Client: The target is an NTP pyrophosphohydrolase MazG-like domain-containing protein from Bacillales, possibly just one domain of it. Its site is mostly helical and mixes acidic side chains with aromatic and other nonpolar ones.

The target sequence is: MNLGHFQQYVQEFCKEKGFEDVTDEQRYLYLMSEVGEVSDALLKLQFAGEDKKTDIRDNLGHELFDVIWNAVEIANRHDIDLTKSFEEKMKINHGREW

The starting binder, an antibody Fv, is: VH: QVQLVQSGAEVKKPGSSVKVSCKASGDTLRNRLTSWVRQAPGQGLEWMGGIIPFAGYANYAPKFQDTVTITADKSTNTVYMEMRSLRSEDTAVYYCASVRLKIYTYEGLDPWGQGTLVTVSS VL: QSALTQPASVSGSPGQSITISCTGTSSNIGKYDFVSWYQQHPGKAPKLMIFDVSNRPSGVSNRFSGSKSGNTASLTISGLQVEDEADYYCSSYNPSTFSVVFGGGTKLTVL

Folding the sequences together gives this model.
Amino acid sequence: MNLGHFQQYVQEFCKEKGFEDVTDEQRYLYLMSEVGEVSDALLKLQFAGEDKKTDIRDNLGHELFDVIWNAVEIANRHDIDLTKSFEEKMKINHGREW
Amino acid sequence: QVQLVQSGAEVKKPGSSVKVSCKASGDTLRNRLTSWVRQAPGQGLEWMGGIIPFAGYANYAPKFQDTVTITADKSTNTVYMEMRSLRSEDTAVYYCASVRLKIYTYEGLDPWGQGTLVTVSS
Amino acid sequence: QSALTQPASVSGSPGQSITISCTGTSSNIGKYDFVSWYQQHPGKAPKLMIFDVSNRPSGVSNRFSGSKSGNTASLTISGLQVEDEADYYCSSYNPSTFSVVFGGGTKLTVL
């Protein structure tokens, strides 16, 4: 699955689930909640015993996915082609040479 | 696991106020949508409002908008519901309940607090 | 006045299947798949049985299932047991307002 296919998948999923009316302000709250879950998982890893670290890392992976999902939803709402944005940003970052 | 423990039962006179607490343990409420739901004797569940603590964002059912204030104290992992101008009709069990805030799913209210009986009588 | 309409009561015999309906509008049940069902025994807090129309939380028996068609969600309990006798509430979450509405509740009697 490439980034363009993932964007399309998220768009179809959000239509199926009825998310079209969520505003940009409300989407900010959803995104920031997921960032908070990532932060909480990282903090738990700092203090966890070894017997719990695998489960906490699995949860961290899921929370990171949720952050990415929210970013893709924002891109879709604003008609941003993330593949194009990625290519342009990578070119800028390598702008000294290729 | 998250557990929610509420403050104890209260007996109030009409016209007074009550403030019920809902303290979480086992995880933070900071990123969760925490709701208050009441149930009058022999009646159904009635959503009053909720709060997202990290943003201080509270929303209310229209019926409660003028008499209820929901707040959070992130440092104590506690959410509060204050109801003013109490009437005898406000006699009910008041529950807090929370859910993670996700864009693509609503996992339902889980956990619930044990409930707080508020009795309003002359 | 409940935003979601449920029958006041339903009944069934042990071993049978029963279905509890929850009818809303095109603005809630018909729009979002964020439908939950709660079981409440007397004197207890509600317990989440179904979320997102048809998903069961861990620890909930597969005898409980949910579905939705149009503006109506349904909870089906198969293999009915005496312990299933309780009040059942449907609920709809609105993601654009962070608000929740409940049905009026259904008393399930196991005869």

Consultant: The structures and changes in binding discussed here are all computed, not measured. Numbering runs sequentially along each chain. Binder residues are marked heavy or light, and all others belong to the target. Each step is made from, and compared with, the best design so far, which we call the reference.

Client: Does heavy L101V do anything to binding at all?

Consultant: Yes, it is predicted to weaken it greatly. Heavy Leu101, in CDR-H3, rests against target Leu29, Tyr30 and Ser33, and its backbone hydrogen-bonds to Ser33. With valine, no reliable bound structure emerges. A shorter side chain that branches next to the backbone may fill this spot poorly.

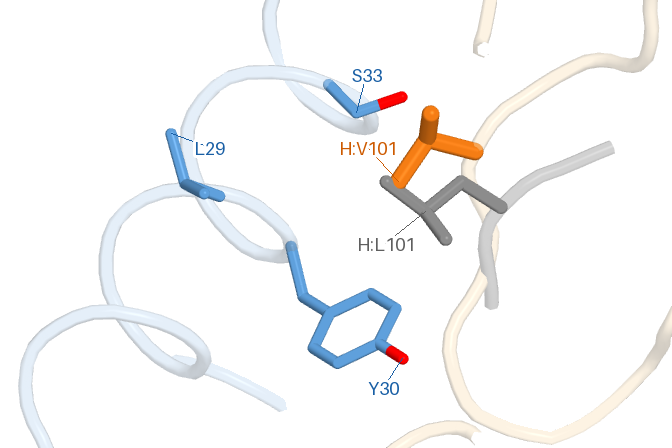
Heavy L101V beside target Leu29, Tyr30 and Ser33, with the old side chain gray, the new one orange and target residues blue. Only one of the repeated predictions is pictured each time, with dashes for its possible hydrogen bonds; the text counts only contacts that most of the models share.

Client: Do heavy Y57K, heavy L101N and light S96R together help or hurt?

Consultant: They hurt predicted binding. Heavy Lys57 loses the tyrosine's contact with target Leu29, and heavy Asn101 also leaves Leu29 while staying against Tyr30 and Ser33. Light Arg96 gains a salt bridge to Asp21. Uncovering the nonpolar Leu29 may outweigh that gain, though the three effects cannot be separated.

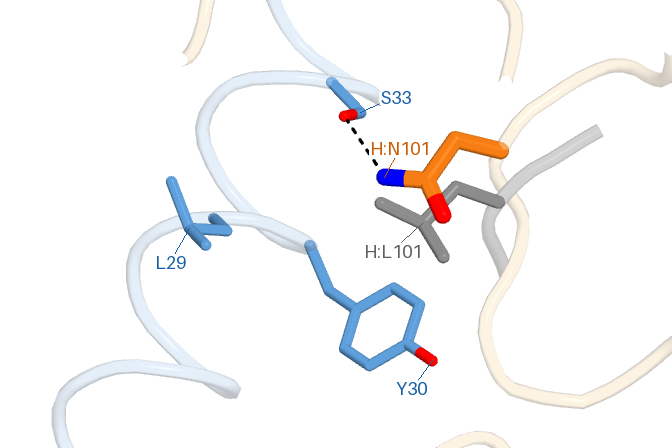
Heavy L101N with target Leu29, Tyr30 and Ser33.

Client: Is the light F98T version a better binder than the reference?

Consultant: No, it is predicted to be poorer. Light Phe98, in CDR-L3, lies across target Gln26, Leu29 and Tyr30, whereas threonine offers only a hydrogen bond to Gln26. That bond probably cannot replace the surface the ring buries.

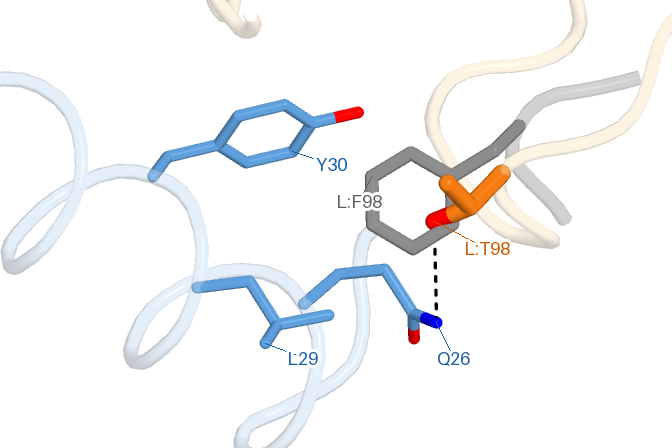
Light F98T with target Gln26, Leu29 and Tyr30.

Client: Does light S96D affect binding?

Consultant: Yes, it weakens predicted binding. Light Ser96 sits against target Asp21 and Val22, with a backbone hydrogen bond to Gln26. Aspartate keeps that bond and adds one to the Val22 backbone, but brings its negative charge close to Asp21. Repulsion is the likely cost.

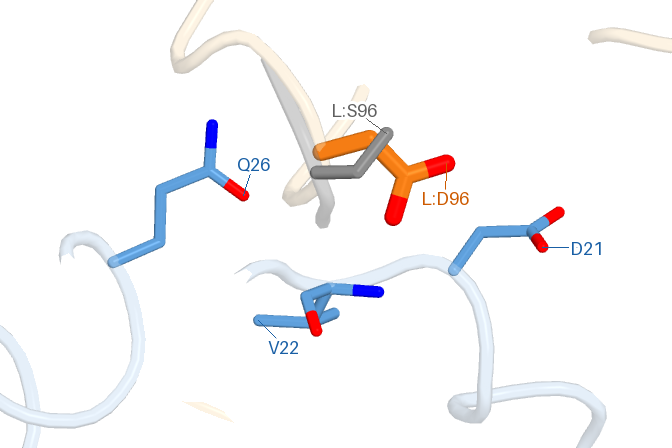
Light S96D with target Asp21, Val22 and Gln26.

Client: Does combining heavy N31R, heavy R100I and light S96D help or hurt?

Consultant: It hurts badly in the prediction. In the reference, heavy Asn31 hydrogen-bonds to target Ser33, Gly36 and Asp40, heavy Arg100 pairs with Glu63, and light Ser96 touches Asp21. The mutant cannot be placed with confidence. Crowding near Gly36 and a missing salt bridge may add to the penalty already seen for light S96D.

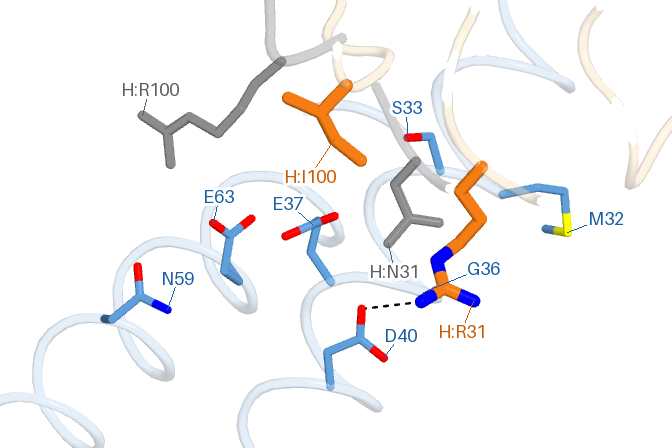
Heavy N31R and R100I with target Ser33, Gly36, Glu37, Asp40 and Glu63.

Client: Does heavy I103S make a better binder than the reference?

Consultant: Yes, it is predicted to bind better, and it becomes the reference. Heavy Ile103 leans on target Tyr30 and Asn70. Serine instead hydrogen-bonds to Glu34 and Asn70, adds a backbone bond to Glu34 and touches Trp69. A small hydroxyl seems to satisfy polar groups that isoleucine cannot, even though heavy Asn31 loses its bonds to Gly36 and Asp40.

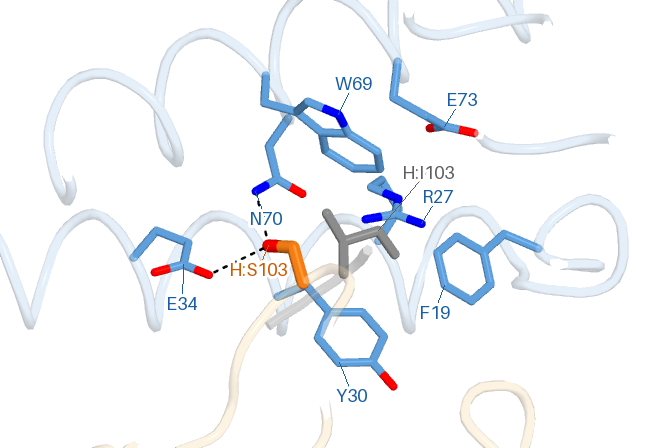
Heavy I103S with target Tyr30, Glu34, Trp69 and Asn70.

Client: Does heavy Y104L change binding at all?

Consultant: Yes, it strengthens predicted binding and is carried forward with heavy I103S. Heavy Tyr104 contacts target Phe13, Phe19, Asp66 and Trp69, and hydrogen-bonds to Asp66. Leucine keeps only Phe13 and Trp69. Meanwhile heavy Ser103 trades Trp69 for Tyr30, light Tyr32 reaches Gly18, and heavy Asn31 gains a bond to the Ser33 backbone. A compact nonpolar group may settle more easily against the aromatic rings, but its own contacts do not explain the gain.

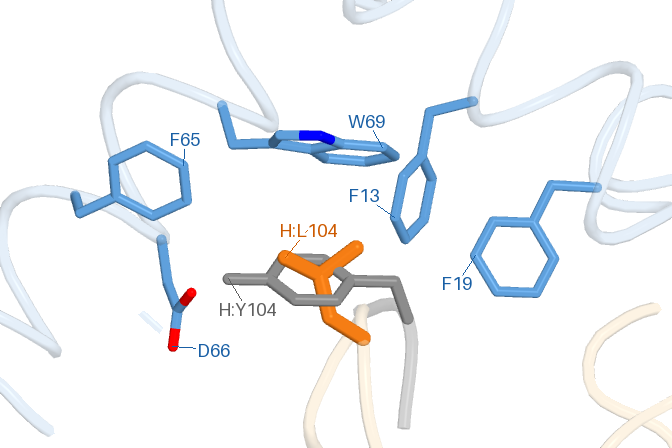
Heavy Y104L with target Phe13, Phe19, Asp66 and Trp69.

Client: Does heavy K102W help or hurt?

Consultant: It is predicted to hurt severely. Heavy Lys102 forms salt bridges with target Glu34, Glu63 and Asp66. Tryptophan yields no trustworthy complex, plausibly because a bulky, uncharged ring neither fits this acidic cluster nor offsets its charge.

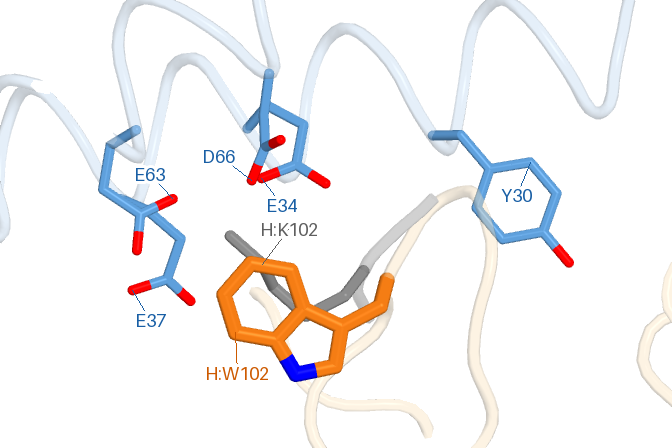
Heavy K102W with target Glu34, Glu63 and Asp66.

Client: Is the light Y32W version a better binder than the reference?

Consultant: No, it is modelled as a poorer one. Light Tyr32, in CDR-L1, touches target Gly18. Tryptophan keeps that contact and extends to Phe19, while heavy Ser103 comes away from Tyr30. These small shifts give no clear reason for the decline.

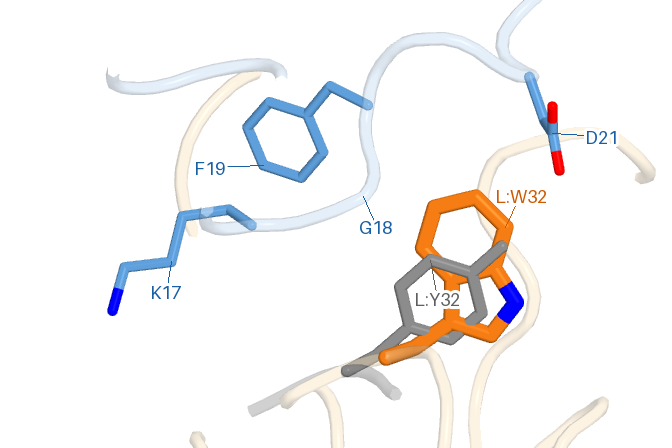
Light Y32W with target Lys17, Gly18, Phe19 and Asp21.

Client: Does heavy A55E do anything to binding?

Consultant: Yes, it is expected to weaken it. Heavy Ala55, in CDR-H2, only grazes target Leu29. Glutamate lies against Tyr28 and Leu29 and hydrogen-bonds to Tyr28. Stripping water from a charged group beside nonpolar side chains may cost more than those contacts return.

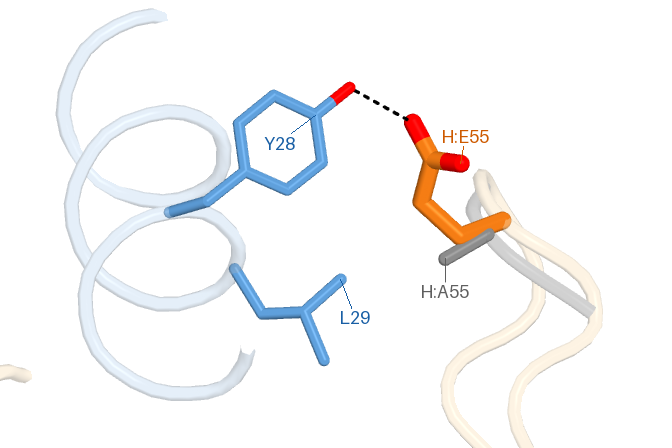
Heavy A55E with target Tyr28 and Leu29.

Client: Does heavy R100L help or hurt?

Consultant: It hurts, by the prediction. In this reference, heavy Arg100 makes salt bridges to both target Glu37 and Glu63. Leucine still touches Glu37 but has no charge to pair with either. Heavy Asn31 picks up a hydrogen bond to Glu37, apparently too little to compensate.

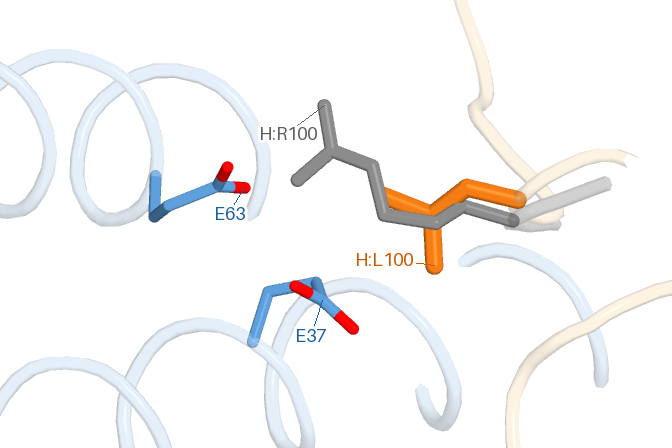
Heavy R100L with target Glu37 and Glu63.

Client: Does the step with heavy G56D, light N28D and light S96A give a better binder?

Consultant: No, it is predicted to be on par, so the reference stays. Heavy position 56 and light position 28 make no lasting contact with the target before or after. Light Ala96 keeps the serine's contacts with Asp21 and Val22 and its backbone bond to Gln26, which suggests the hydroxyl is dispensable.

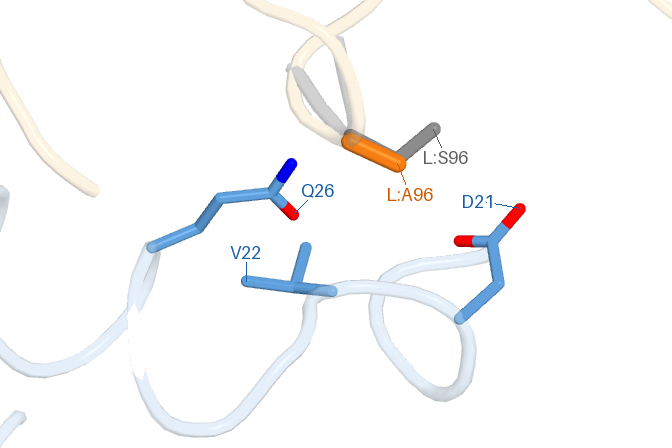
Light S96A with target Asp21, Val22 and Gln26.

Client: Does light P95W have any effect on binding?

Consultant: Yes, computed binding weakens. Light Pro95 rests on target Phe19 and hydrogen-bonds through its backbone to Tyr30. Tryptophan retains both and spreads over Val22, Arg27 and Tyr30, but light Tyr32 leaves Gly18, heavy Ser103 leaves Tyr30, and heavy Asn31 loses its bond to Ser33. The large ring may displace its neighbours, or the loop may need proline's rigidity.

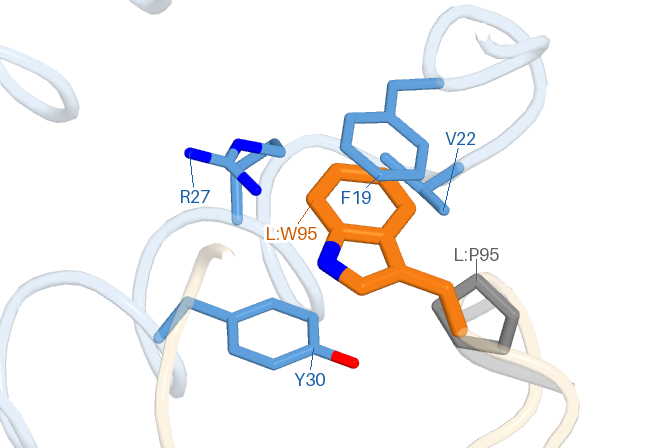
Light P95W with target Phe19, Val22, Arg27 and Tyr30.

Client: Do heavy L101M, heavy S103W and light F98Q help or hurt?

Consultant: Together they hurt predicted binding greatly. Heavy Leu101, heavy Ser103 and light Phe98 all touch target Tyr30 in the reference, and the mutant has no dependable bound arrangement. Tryptophan may overfill the serine's polar niche by Glu34 and Asn70, and glutamine removes an aromatic face, but this step isolates no single cause.

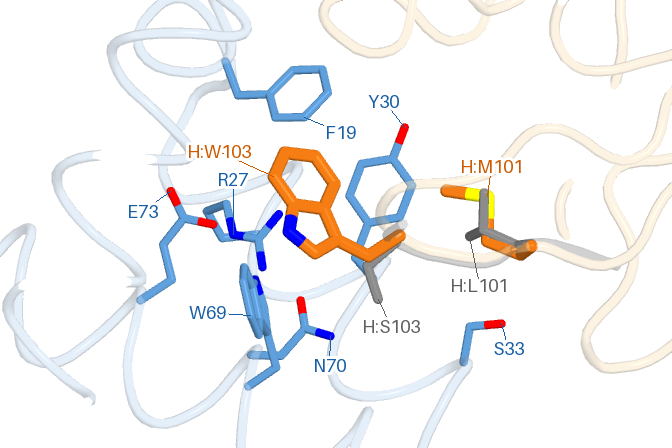
Heavy S103W and L101M with target Tyr30, Ser33, Trp69 and Asn70.

Client: Is the heavy N31S version a better binder than the reference?

Consultant: No, it is expected to be poorer. Heavy Asn31, in CDR-H1, nestles against target Gly36 and hydrogen-bonds to the Ser33 backbone. Serine merely brushes Ser33, and is probably too short to make the same bond.

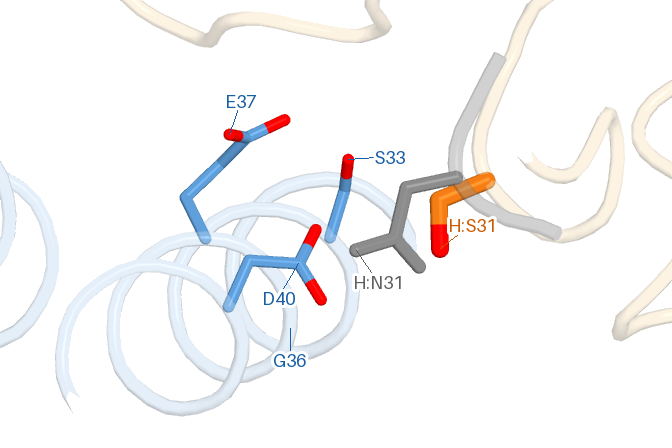
Heavy N31S with target Ser33, Gly36, Glu37 and Asp40.

Client: Does heavy F54L alter binding at all?

Consultant: Yes, it weakens it in the model. Heavy Phe54 spans target Leu29, Met32 and Ser33, while leucine reaches only Met32. Both side chains are nonpolar, so the breadth of the ring seems to be what matters on this helix face.

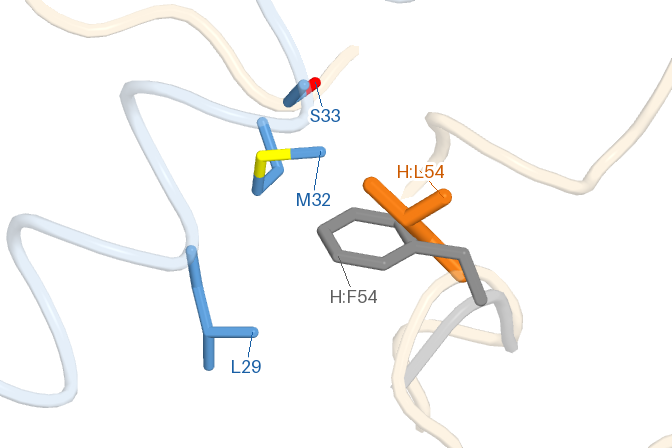
Heavy F54L with target Leu29, Met32 and Ser33.

Client: Does combining heavy L101E, K102R and L104F help or hurt?

Consultant: It is predicted to hurt a great deal. In the reference, heavy Leu101 meets target Tyr30 and Ser33, heavy Lys102 the acidic cluster, and heavy Leu104 Phe13 and Trp69. The mutant's placement is too uncertain to give new contacts. A negative charge in a leucine's place and two larger side chains could each disturb CDR-H3, so the blame cannot be assigned.

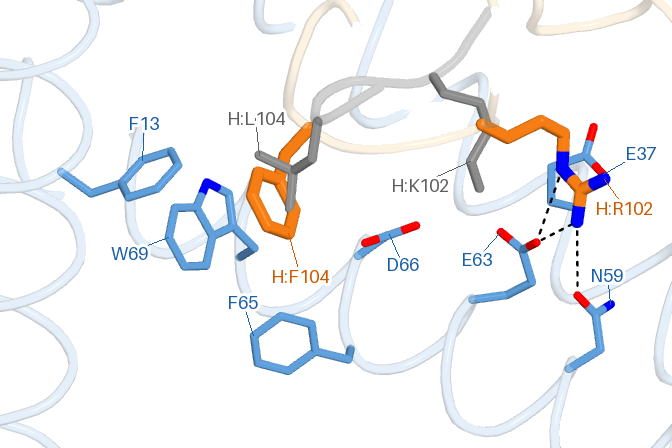
Heavy K102R and L104F with target Phe13, Glu37, Glu63, Asp66 and Trp69.

Client: Is the version with heavy L33Q, heavy P53M and light S96A a better binder than the reference?

Consultant: Yes, it is predicted to be better, and all three mutations are kept. Neither heavy position touches the target consistently before or after, and light Ala96 preserves the contacts with Asp21, Val22 and Gln26. Heavy Leu101 regains Leu29, while heavy Asn31 loses its bond to the Ser33 backbone and heavy Ser103 leaves Tyr30. The heavy mutations might reshape their loops, but the contacts do not explain the gain, and no one mutation can take the credit.

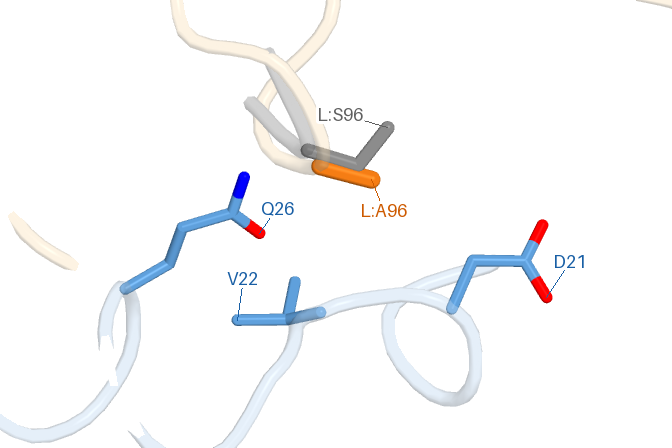
Light S96A with target Asp21, Val22 and Gln26.

Client: Which design is best overall?

Consultant: The one from that step, which is predicted to bind far better than the start. It carries heavy L33Q, P53M, I103S and Y104L, plus light S96A.

Its sequence is: VH: QVQLVQSGAEVKKPGSSVKVSCKASGDTLRNRQTSWVRQAPGQGLEWMGGIIMFAGYANYAPKFQDTVTITADKSTNTVYMEMRSLRSEDTAVYYCASVRLKSLTYEGLDPWGQGTLVTVSS VL: QSALTQPASVSGSPGQSITISCTGTSSNIGKYDFVSWYQQHPGKAPKLMIFDVSNRPSGVSNRFSGSKSGNTASLTISGLQVEDEADYYCSSYNPATFSVVFGGGTKLTVL

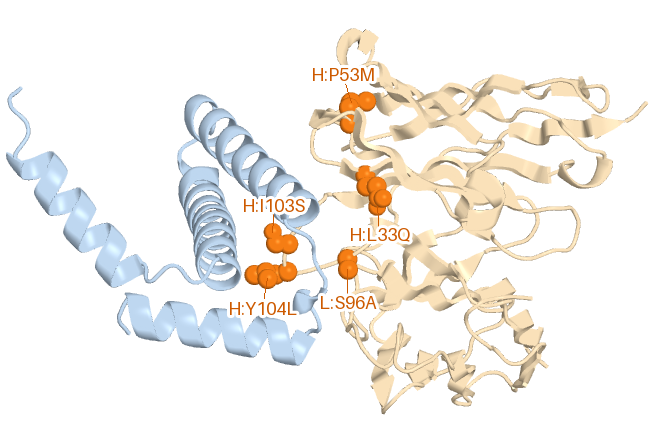
The whole final complex, with the target pale blue, the binder pale orange and side chains that differ from the start as orange spheres.

Client: What does this target want from a binder?

Consultant: The predictions favor a CDR-H3 matched to each patch it meets. That means positive charge at heavy Arg100 and Lys102 for target Glu34, Glu37, Glu63 and Asp66, and a small hydrogen-bonding serine at heavy 103 for Glu34 and Asn70. Leucine suits heavy 101, against Leu29 and Tyr30, and heavy 104, against Phe13 and Trp69.

Around that loop, they favor the aromatic rings of heavy Phe54 and light Phe98 on the helix bearing target Leu29, the amide of heavy Asn31 beside Gly36, light Tyr32 and Pro95 by Gly18 and Phe19, and a small neutral residue at light 96.

They disfavor removing the positive charges, shrinking those rings, placing acids at heavy 55 or light 96, and putting tryptophan at the positions tried. Extra contacts alone do not mean stronger predicted binding: each side chain needs the size, charge and polarity that suit the surface it faces.